Redesigning a minibinder for the CinA C-terminal domain

The target is a CinA C-terminal domain-containing protein from Bacteria.

Target sequence: MTDKAGLLNSSVVELYSLLHGCGYTFSVAESCTGGGLGAALTSVPGSSRYFKGGVIAYSDEVKRDVLGIPAGLLAQYGAVSEQTAREMSQQVRLLFHSDIGISITGIAGPDGGTSEKPVGLVFISITTPQETVVEECRFGGSREEIRVRSIDRAIVMTVDLLQAL

Starting binder sequence: REPYKDFVEFLADEYRDGDAEISREDVIQQLEEVLELIIEEGGVDEEEREEIREALYELRNVSSDEELEALMEKIMEFFEQ

Here is the predicted structure of the unmutated complex.
């Protein structure tokens, strides 16, 4: 999904407009999206001024050992939880020394869901210097649709927070 | 339209600041995507659509930084409307 067709959308345009205005940098911590958020946001020439990097924290081991998510938090709440998403965005921000940390963790399917945490459950967190917000999302569709919707929602949430500044 | 104008200004600033990481071709391609995006979103009348088509044609024929700079100014003026 990194060819020129279909990567730019109005939310990406708006995000970079806001970043250009405020000078904030950002970093990403991705799980179920597998690097798709980083790919979408680096498709823009000049993104390196704002994008510091990220972690594809696809396993609990990487969440724990690279992002520094406490093992007790993962044991108690699981990888797909408000608590883990919050910690992921906070830790990636600290790790990369960025102004913004963006995290996505969820169940893209087709397998891996339970009655309590079904396929399509995704937590998205944005940490800024002023606050951390977390959103619980319930997306429908195929594995790829859930991943794309997660990425799009994370960008919109970041735009909304930057507009409120 | 203000976010679009600001985005084009961002591209212009990054190109001018000249860390040599952004080629003229990169900027042209991104500008083409921006213009195609506003057409796809709708909200432009037929006259505006023709202005966009003209700008797309000019982008395909840019051969100098001076031409690119002039075209970016024209595109920013379009988004100011």
């Amino acid at each position: 999904m990194t060819d020129k067709a279909g990567l730019l959308n109005s939310s990406v345009v708006e995000l970079y407009s806001l970043l250009h205005g405020c000078g904030y940098t950002f970093s990403v911590a991705e799980s179920c999206t597998g690097g798709g958020l980083g790919a979408a946001l680096t498709s823009v020439p000049g993104s390196s001024r704002y994008f510091k990097g990220g972690v594809i924290a696809y396993s609990d081991e990487v969440k724990r050992d690279v992002l520094g998510i406490p093992a007790g938090l993962l044991a108690q709440y699981g990888a797909v939880s408000e608590q883990t998403a919050r910690e992921m965005s906070q830790q990636v921000r600290l790790l990369f020394h960025s102004d913004i940390g963006i995290s996505i963790t969820g169940i893209a399917g087709p397998d891996g869901g339970t009655s309590e945490k079904p396929v399509g459950l995704v937590f998205i967190s944005i940490t800024t210097p002023q606050e951390t917000v977390v959103e619980e999302c319930r997306f429908g569709g195929s594995r790829e649709e859930i991943r794309v919707r997660s990425i799009d929602r994370a960008i919109v949430m970041t735009v909304d927070l930057l507009q409120a500044l | 339209r203000e976010p679009y104008k600001d985005f084009v200004e961002f591209l212009a600033d990054e190109y001018r600041d000249g860390d040599a990481e952004i080629s003229r071709e990169d900027v042209i391609q991104q500008l083409e995507e921006v213009l195609e995006l506003i057409i796809e979103e709708g909200g432009v009348d037929e006259e505006e659509r023709e202005e966009i088509r003209e700008a797309l044609y000019e982008l395909r024929n840019v051969s100098s930084d001076e031409e690119l700079e002039a075209l970016m100014e024209k595109i920013m003026e379009f988004f100011e409307q």

Structures and outcomes here are computed, not measured: the effect of each sequence change is inferred from how a structure prediction model rates the interface.

Q: Could Phe7→Tyr/Phe10→Leu give the binder a tighter hold on the target?

A: No, a looser hold is predicted, so the starting design stays as the baseline. Both residues sit on the binder's first helix. Tyr7 keeps Phe7's contacts with target Val13, Tyr16 and Val44. Leu10 still meets Tyr16, His20 and Tyr50 but loses Val44 and Gly46. The smaller, non-aromatic side chain probably fills this patch less well, though the mutant doesn't separate the two replacements.

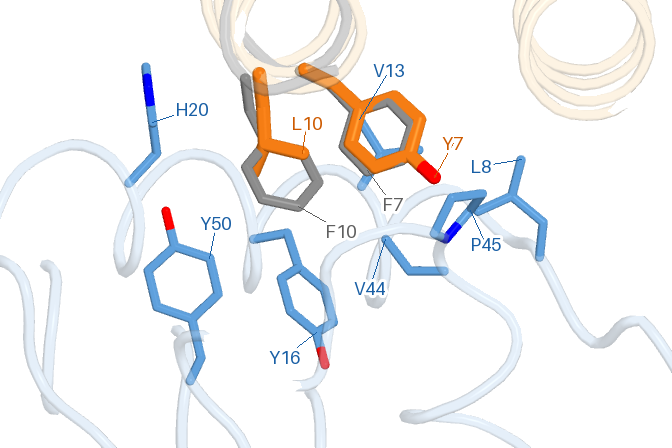
In this close-up of Phe7→Tyr and Phe10→Leu, old side chains are gray, new ones orange, and target residues, including Val13, Tyr16, His20, Val44 and Tyr50, blue. Only one of the repeated predictions is pictured each time, with dashes for its possible hydrogen bonds; a bond that most other predictions lack is treated as absent in the text.

Q: Would Pro3→His/Asp26→Leu be a step backward for this binder?

A: Yes, binding is predicted to worsen greatly, and the baseline stands. In the baseline, Pro3 at the start of helix 1 rests against target Glu14, and Asp26 on helix 2 lies against target Pro45. In the mutant the model can't place the binder with confidence, so there are no reliable new contacts to explain the drop or divide the blame.

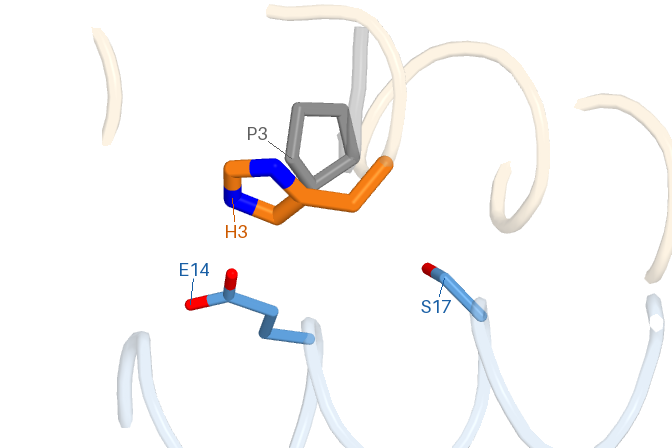
Close-up of Pro3→His beside target residues Glu14 and Ser17.

Q: Suppose Asp6→Thr/Gln30→Thr were introduced into the binder. What would happen to its binding?

A: It would likely improve, by the model's estimate, and both replacements are carried into the new baseline. On helix 1, Asp6 hydrogen-bonds to target Ser17; Thr6 gives that up but touches both Ser17 and His20. On helix 2, Thr30 keeps Gln30's contact with target Pro45, which binder Leu11 now reaches too. Other contacts vanish, including Asp17's salt bridge with target Arg49, so the contact list alone doesn't account for the gain.

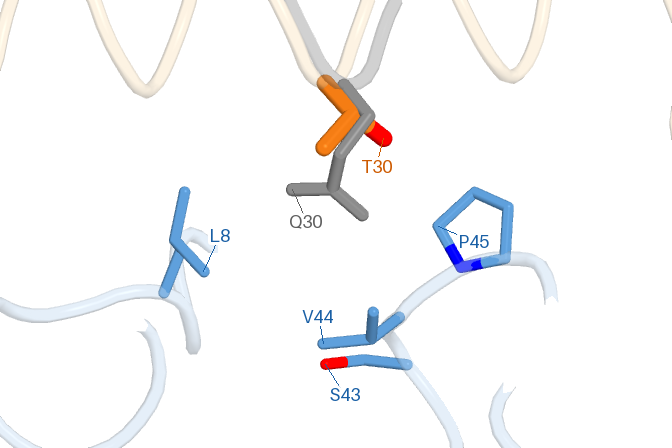
Close-up of Gln30→Thr near target residues Leu8, Ser43, Val44 and Pro45.

Q: Could Phe7→Arg/Glu33→Asp/Glu36→Asp give the binder a tighter hold on the target?

A: No, a much looser hold is predicted, and the baseline is unchanged. Phe7 packs against target Leu8, Val13, Tyr16 and Val44, a largely greasy surface where a charged arginine is probably a poor substitute. On helix 2, Glu33 touches target Leu8, while Glu36 has no steady contact. The mutant's pose is too uncertain to show what each replacement does.

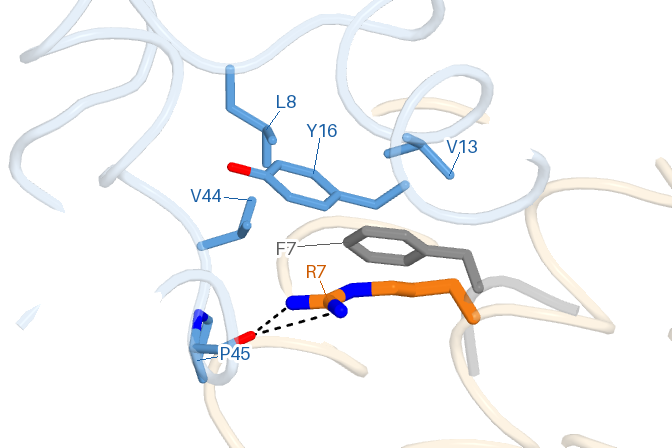
Close-up of Phe7→Arg with target residues Leu8, Val13, Tyr16, Val44 and Pro45.

Q: Would Phe7→Met/Gln29→Tyr be a step backward for this binder?

A: Yes, binding is predicted to worsen, so neither replacement is kept. Met7 still covers target Val13, Tyr16 and Val44 but loses Leu8. On helix 2, Gln29 has only a fleeting contact with target Lys4, and Tyr29 finds nothing steady. Binder Glu41 gains a hydrogen bond to target Ser10, evidently not enough to compensate. Losing the aromatic ring at position 7 may contribute.

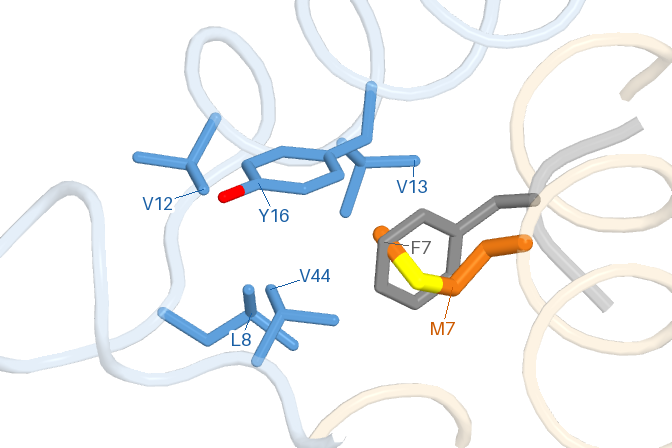
Close-up of Phe7→Met among target residues Leu8, Val12, Val13, Tyr16 and Val44.

Q: Suppose Thr6→Leu/Phe10→Tyr were introduced into the binder. What would happen to its binding?

A: Probably little change at all, according to the model, and the baseline stays. Leu6 keeps target Ser17 but drops His20. Tyr10 retains most of Phe10's packing, and its side chain hydrogen-bonds to the backbone of target Pro45 and Gly46. Elsewhere, binder Glu33 loses target Leu8 while Glu21 gains a hydrogen bond to target Ser48. The gains and losses plausibly offset each other.

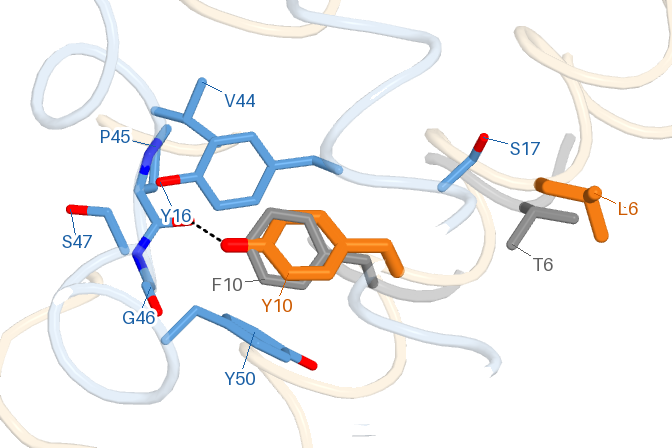
Close-up of Thr6→Leu and Phe10→Tyr with target residues including Tyr16, Ser17, Val44, Pro45, Gly46 and Tyr50.

Q: Could Pro3→Met/Leu11→Phe/Ala20→Leu give the binder a tighter hold on the target?

A: No, the predicted hold is far looser, and all three replacements are dropped. Before the change, Leu11 on helix 1 packs against target Pro45. Pro3 makes only slight contact with target Val13, Glu14 and Ser17, as does Ala20, in the loop between the helices, with target Ser48. Each new side chain is bulkier, which may disturb the fit, but without a dependable pose the cause stays open.

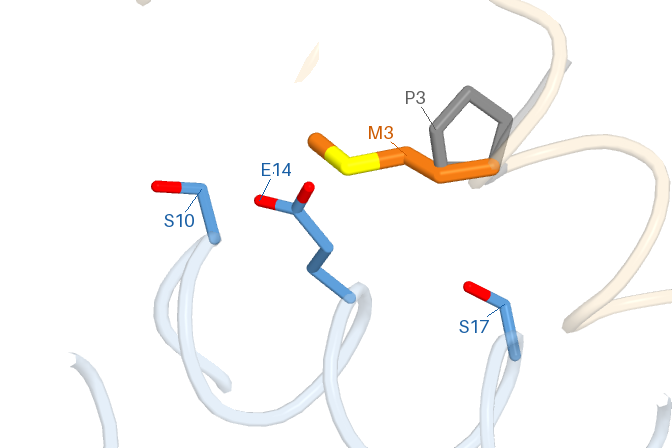
Close-up of Pro3→Met near target residues Ser10, Glu14 and Ser17.

Q: Would Asp13→Glu/Glu14→Val be a step backward for this binder?

A: No, a step forward is predicted, and both replacements join the baseline. On helix 1, Asp13 hydrogen-bonds to target His20; Glu13 keeps that bond and adds a salt bridge with target Arg49. Val14 gives up Glu14's own salt bridge with Arg49 but still packs against it and Gly46. Binder Asp17 also regains its salt bridge with Arg49. The longer acid at 13 plausibly helps, though the pair is tested only together.

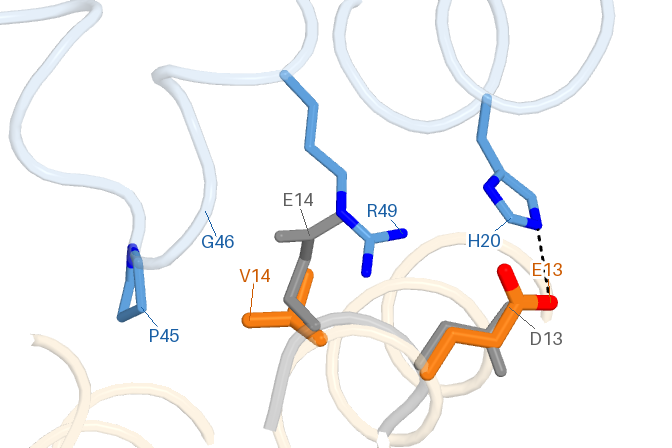
Close-up of Asp13→Glu and Glu14→Val around target residues His20, Pro45, Gly46 and Arg49.

Q: Suppose Phe10→Leu/Val34→Arg were introduced into the binder. What would happen to its binding?

A: It would probably weaken a great deal, in the model's view, so the baseline holds. Phe10 lies against target Tyr16, His20, Val44, Gly46 and Tyr50, and leucine offers less surface for them. Val34, on helix 2, only grazes target Leu8, but the replacement puts a large charge there. The binder no longer has a trustworthy placement, so the two effects can't be told apart.

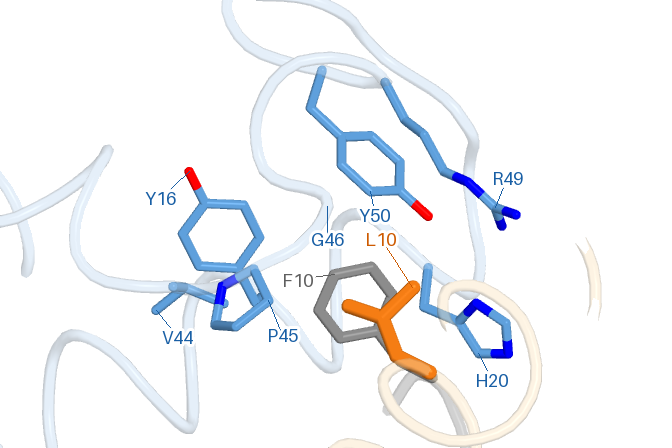
Close-up of Phe10→Leu with target residues including Tyr16, His20, Val44, Gly46 and Tyr50.

Q: Could Phe7→Met/Leu37→Val give the binder a tighter hold on the target?

A: No, a looser hold is predicted, and the baseline remains. Met7 touches the same target residues as Phe7: Val13, Tyr16 and Val44. Val37, on helix 2, keeps target Asn9 and Ser10 and even adds Leu8. The contact list therefore doesn't explain the loss; poorer filling by the non-aromatic or smaller side chains is one possibility.

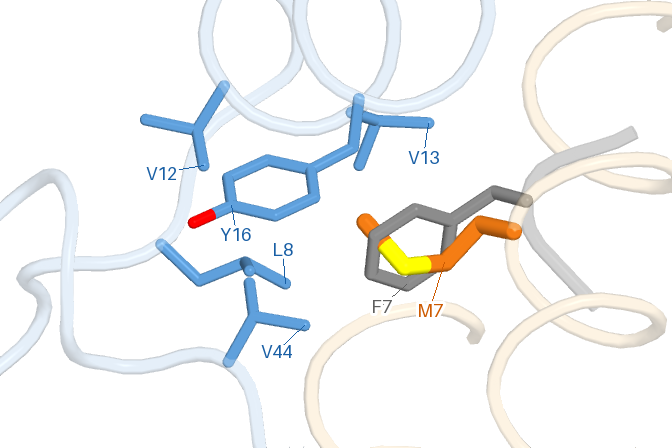
Close-up of Phe7→Met with target residues Leu8, Val12, Val13, Tyr16 and Val44.

Q: Would Leu11→Phe/Glu33→Pro/Leu37→Tyr be a step backward for this binder?

A: Yes, binding is predicted to worsen greatly, and nothing is carried forward. Phe11 still meets target Pro45. The losses are on helix 2, where Glu33's contact with target Leu8 and Leu37's with Asn9 and Ser10 both disappear. Proline tends to disrupt a helix, so Pro33 is a plausible contributor, but Tyr37 arrives in the same mutant.

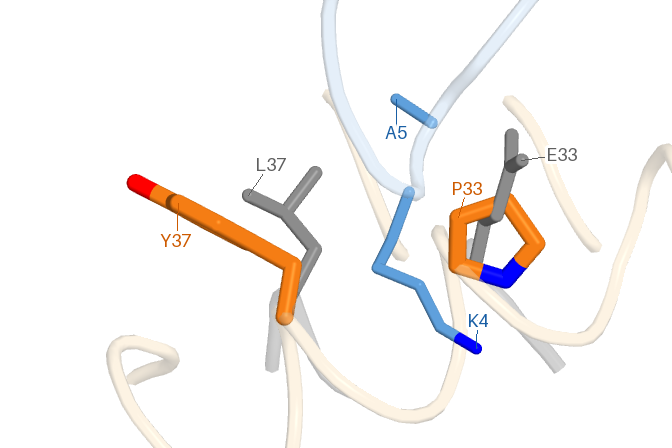
Close-up of Glu33→Pro and Leu37→Tyr, with the old binder laid onto the new pose and target residues Lys4 and Ala5 drawn.

Q: Suppose Pro3→Phe/Glu13→Gln/Leu37→Thr were introduced into the binder. What would happen to its binding?

A: It would probably weaken severely, the model suggests, and the baseline stands. Phe3 actually gains contacts, touching target Ser17, Leu18 and Gln163 as well as Glu14. Gln13, however, loses both the hydrogen bond to target His20 and the salt bridge with Arg49, and Thr37 barely reaches Leu8 and Ser10. Removing the negative charge at 13 likely matters, though its share is unknown.

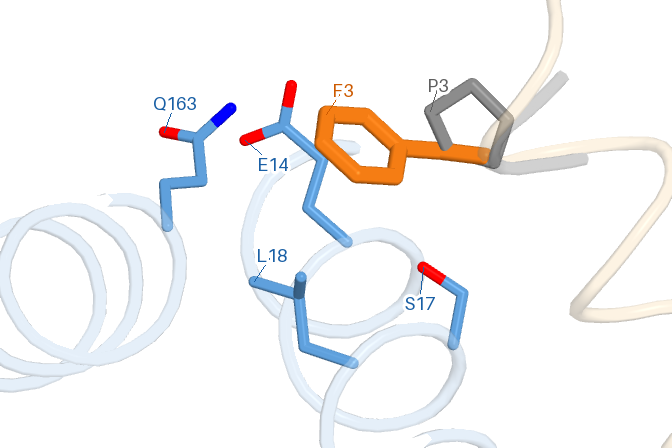
Close-up of Pro3→Phe beside target residues Glu14, Ser17, Leu18 and Gln163.

Q: Could Tyr4→Thr/Phe10→Trp/Glu33→Tyr give the binder a tighter hold on the target?

A: No, a far looser hold is predicted, so the baseline is kept. Tyr4 on helix 1 packs against target Val13, Phe10 against the patch from Tyr16 to Tyr50, and Glu33 against Leu8. Thr4 is much smaller, while Trp10 and Tyr33 are larger than what they replace. Any of these size changes could upset the fit, and the model offers no firm pose to choose between them.

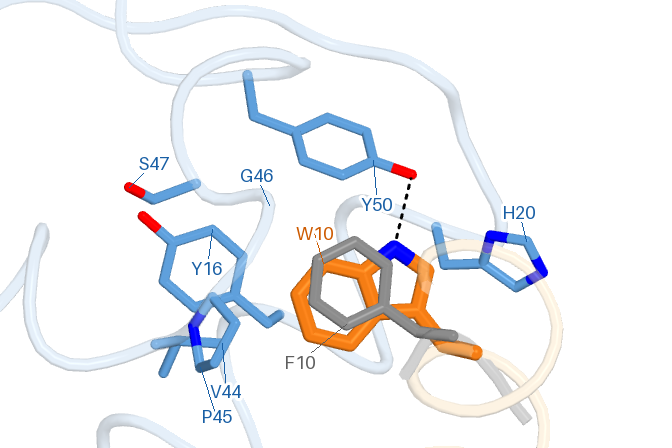
Close-up of Phe10→Trp with target residues including Tyr16, His20, Val44, Gly46 and Tyr50.

Q: Would Thr6→Val/Ala20→Asp/Glu25→Gln be a step backward for this binder?

A: No, a step forward is predicted, and all three replacements enter the baseline. Val6 packs against target Ser17 and His20, where Thr6 now meets only Ser17. In the loop, Asp20 forms a hydrogen bond to target Ser48 that Ala20 can't make through its side chain. Position 25, on helix 2, has no steady target contact before or after. The new contacts at 6 and 20 plausibly help, in unknown proportions.

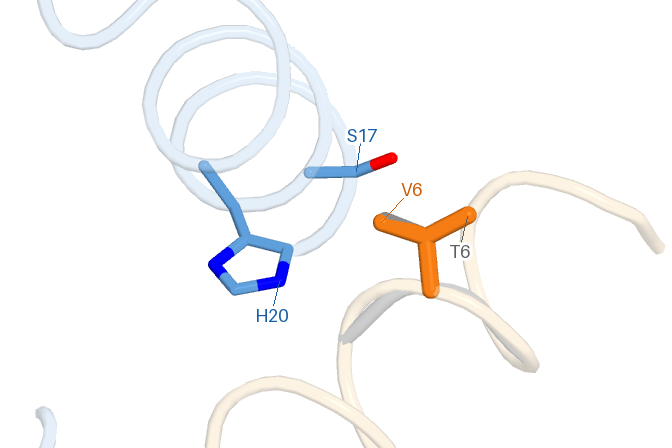
Close-up of Thr6→Val with target residues Ser17 and His20.

Q: Suppose Phe7→Ala/Leu37→Ile/Glu41→Asp were introduced into the binder. What would happen to its binding?

A: It would probably weaken sharply, by prediction, and the baseline is unchanged. Ala7 only brushes target Val13, leaving Tyr16 and Val44 uncovered. Ile37 keeps target Leu8 and Asn9 and adds Ser10, while position 41, near the end of helix 2, makes slight contact with Ser10 either way. The contacts point to the lost bulk at 7 as the likeliest cause.

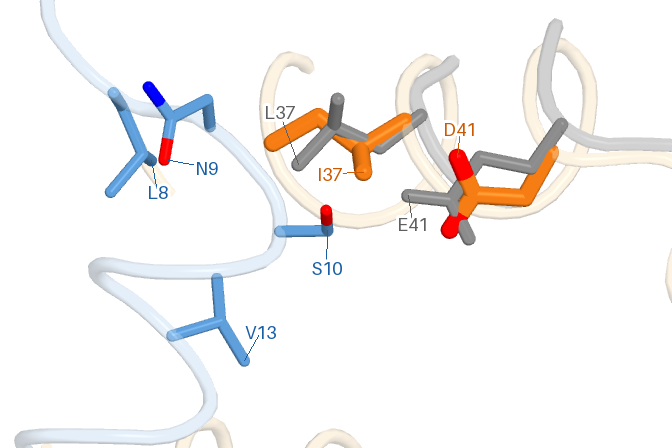
Close-up of Leu37→Ile and Glu41→Asp near target residues Leu8, Asn9, Ser10 and Val13.

Q: Could Asp19→Glu/Leu37→Ile give the binder a tighter hold on the target?

A: No, the hold is predicted to stay similar, and the baseline is retained. In the loop, Glu19 keeps Asp19's salt bridge with target Arg49 and also packs against it. Ile37 again holds Leu8 and Asn9 and adds Ser10. Both replacements preserve the character of the original side chain, which may be why so little changes.

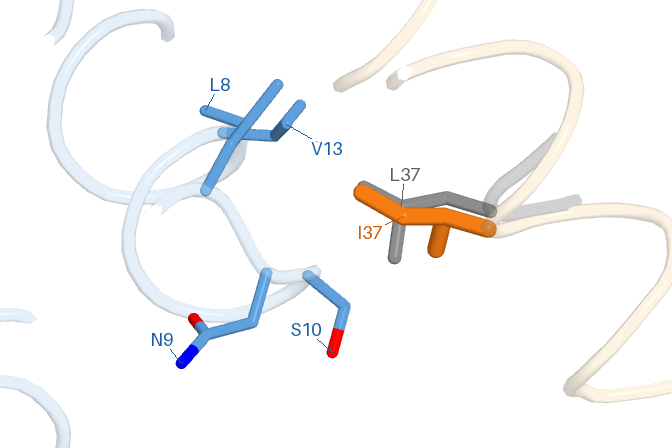
Close-up of Leu37→Ile with target residues Leu8, Asn9, Ser10 and Val13.

Q: Would Tyr4→Phe/Phe10→Thr be a step backward for this binder?

A: Yes, binding is predicted to worsen greatly, and the baseline survives. Phe4 still packs against target Val13. Thr10 trades Phe10's broad packing for a single hydrogen bond to target His20, and binder Glu13 loses its own bond to that histidine. A small polar side chain probably can't cover this patch, although the change at 4 isn't tested alone.

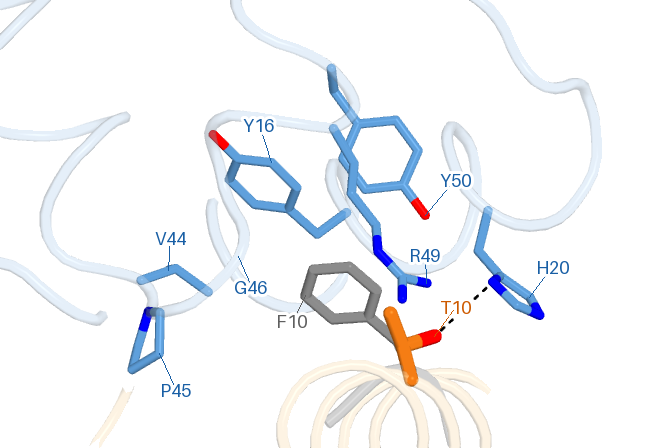
Close-up of Phe10→Thr with target residues including Tyr16, His20, Val44, Gly46 and Tyr50.

The overall best is therefore the baseline set by Thr6→Val/Ala20→Asp/Glu25→Gln. It is predicted to bind far better than the starting design, from which it differs by Asp6→Val, Asp13→Glu, Glu14→Val, Ala20→Asp, Glu25→Gln and Gln30→Thr.

Final binder sequence: REPYKVFVEFLAEVYRDGDDEISRQDVIQTLEEVLELIIEEGGVDEEEREEIREALYELRNVSSDEELEALMEKIMEFFEQ

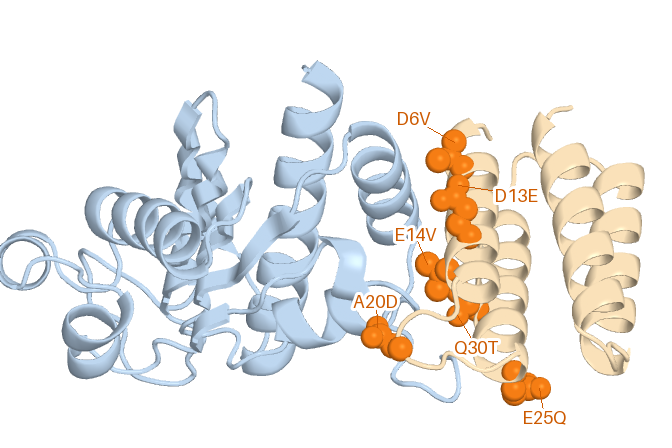
The whole final complex, with the target pale blue, the binder pale orange, and the side chains that differ from the start shown as orange spheres.

What does this target want from a binder? The predictions favor a large aromatic core on helix 1. Phenylalanine at 7 covers target Val13, Tyr16 and Val44; every mutant replacing it with Tyr, Met, Arg or Ala scores worse, always alongside other changes. Phenylalanine at 10 spans Tyr16 to Tyr50. Tyrosine there appears tolerable, while mutants with Leu, Thr or the bulkier Trp do worse.

Around that core, target Arg49 favors acidic partners: glutamate at 13, which also bonds to His20, and aspartate at 17 and 19, with glutamate at 19 apparently acceptable. A small greasy residue suits position 6, beside Ser17 and His20, and valine works at 14. Aspartate at 20 can reach Ser48.

On helix 2, position 37 seems to want a greasy side chain such as Leu or Ile against target Leu8 and Asn9. Best avoided, with the caution that these changes were always combined, are replacements of Pro3, proline within helix 2 at 33, and charge or lost bulk at 7.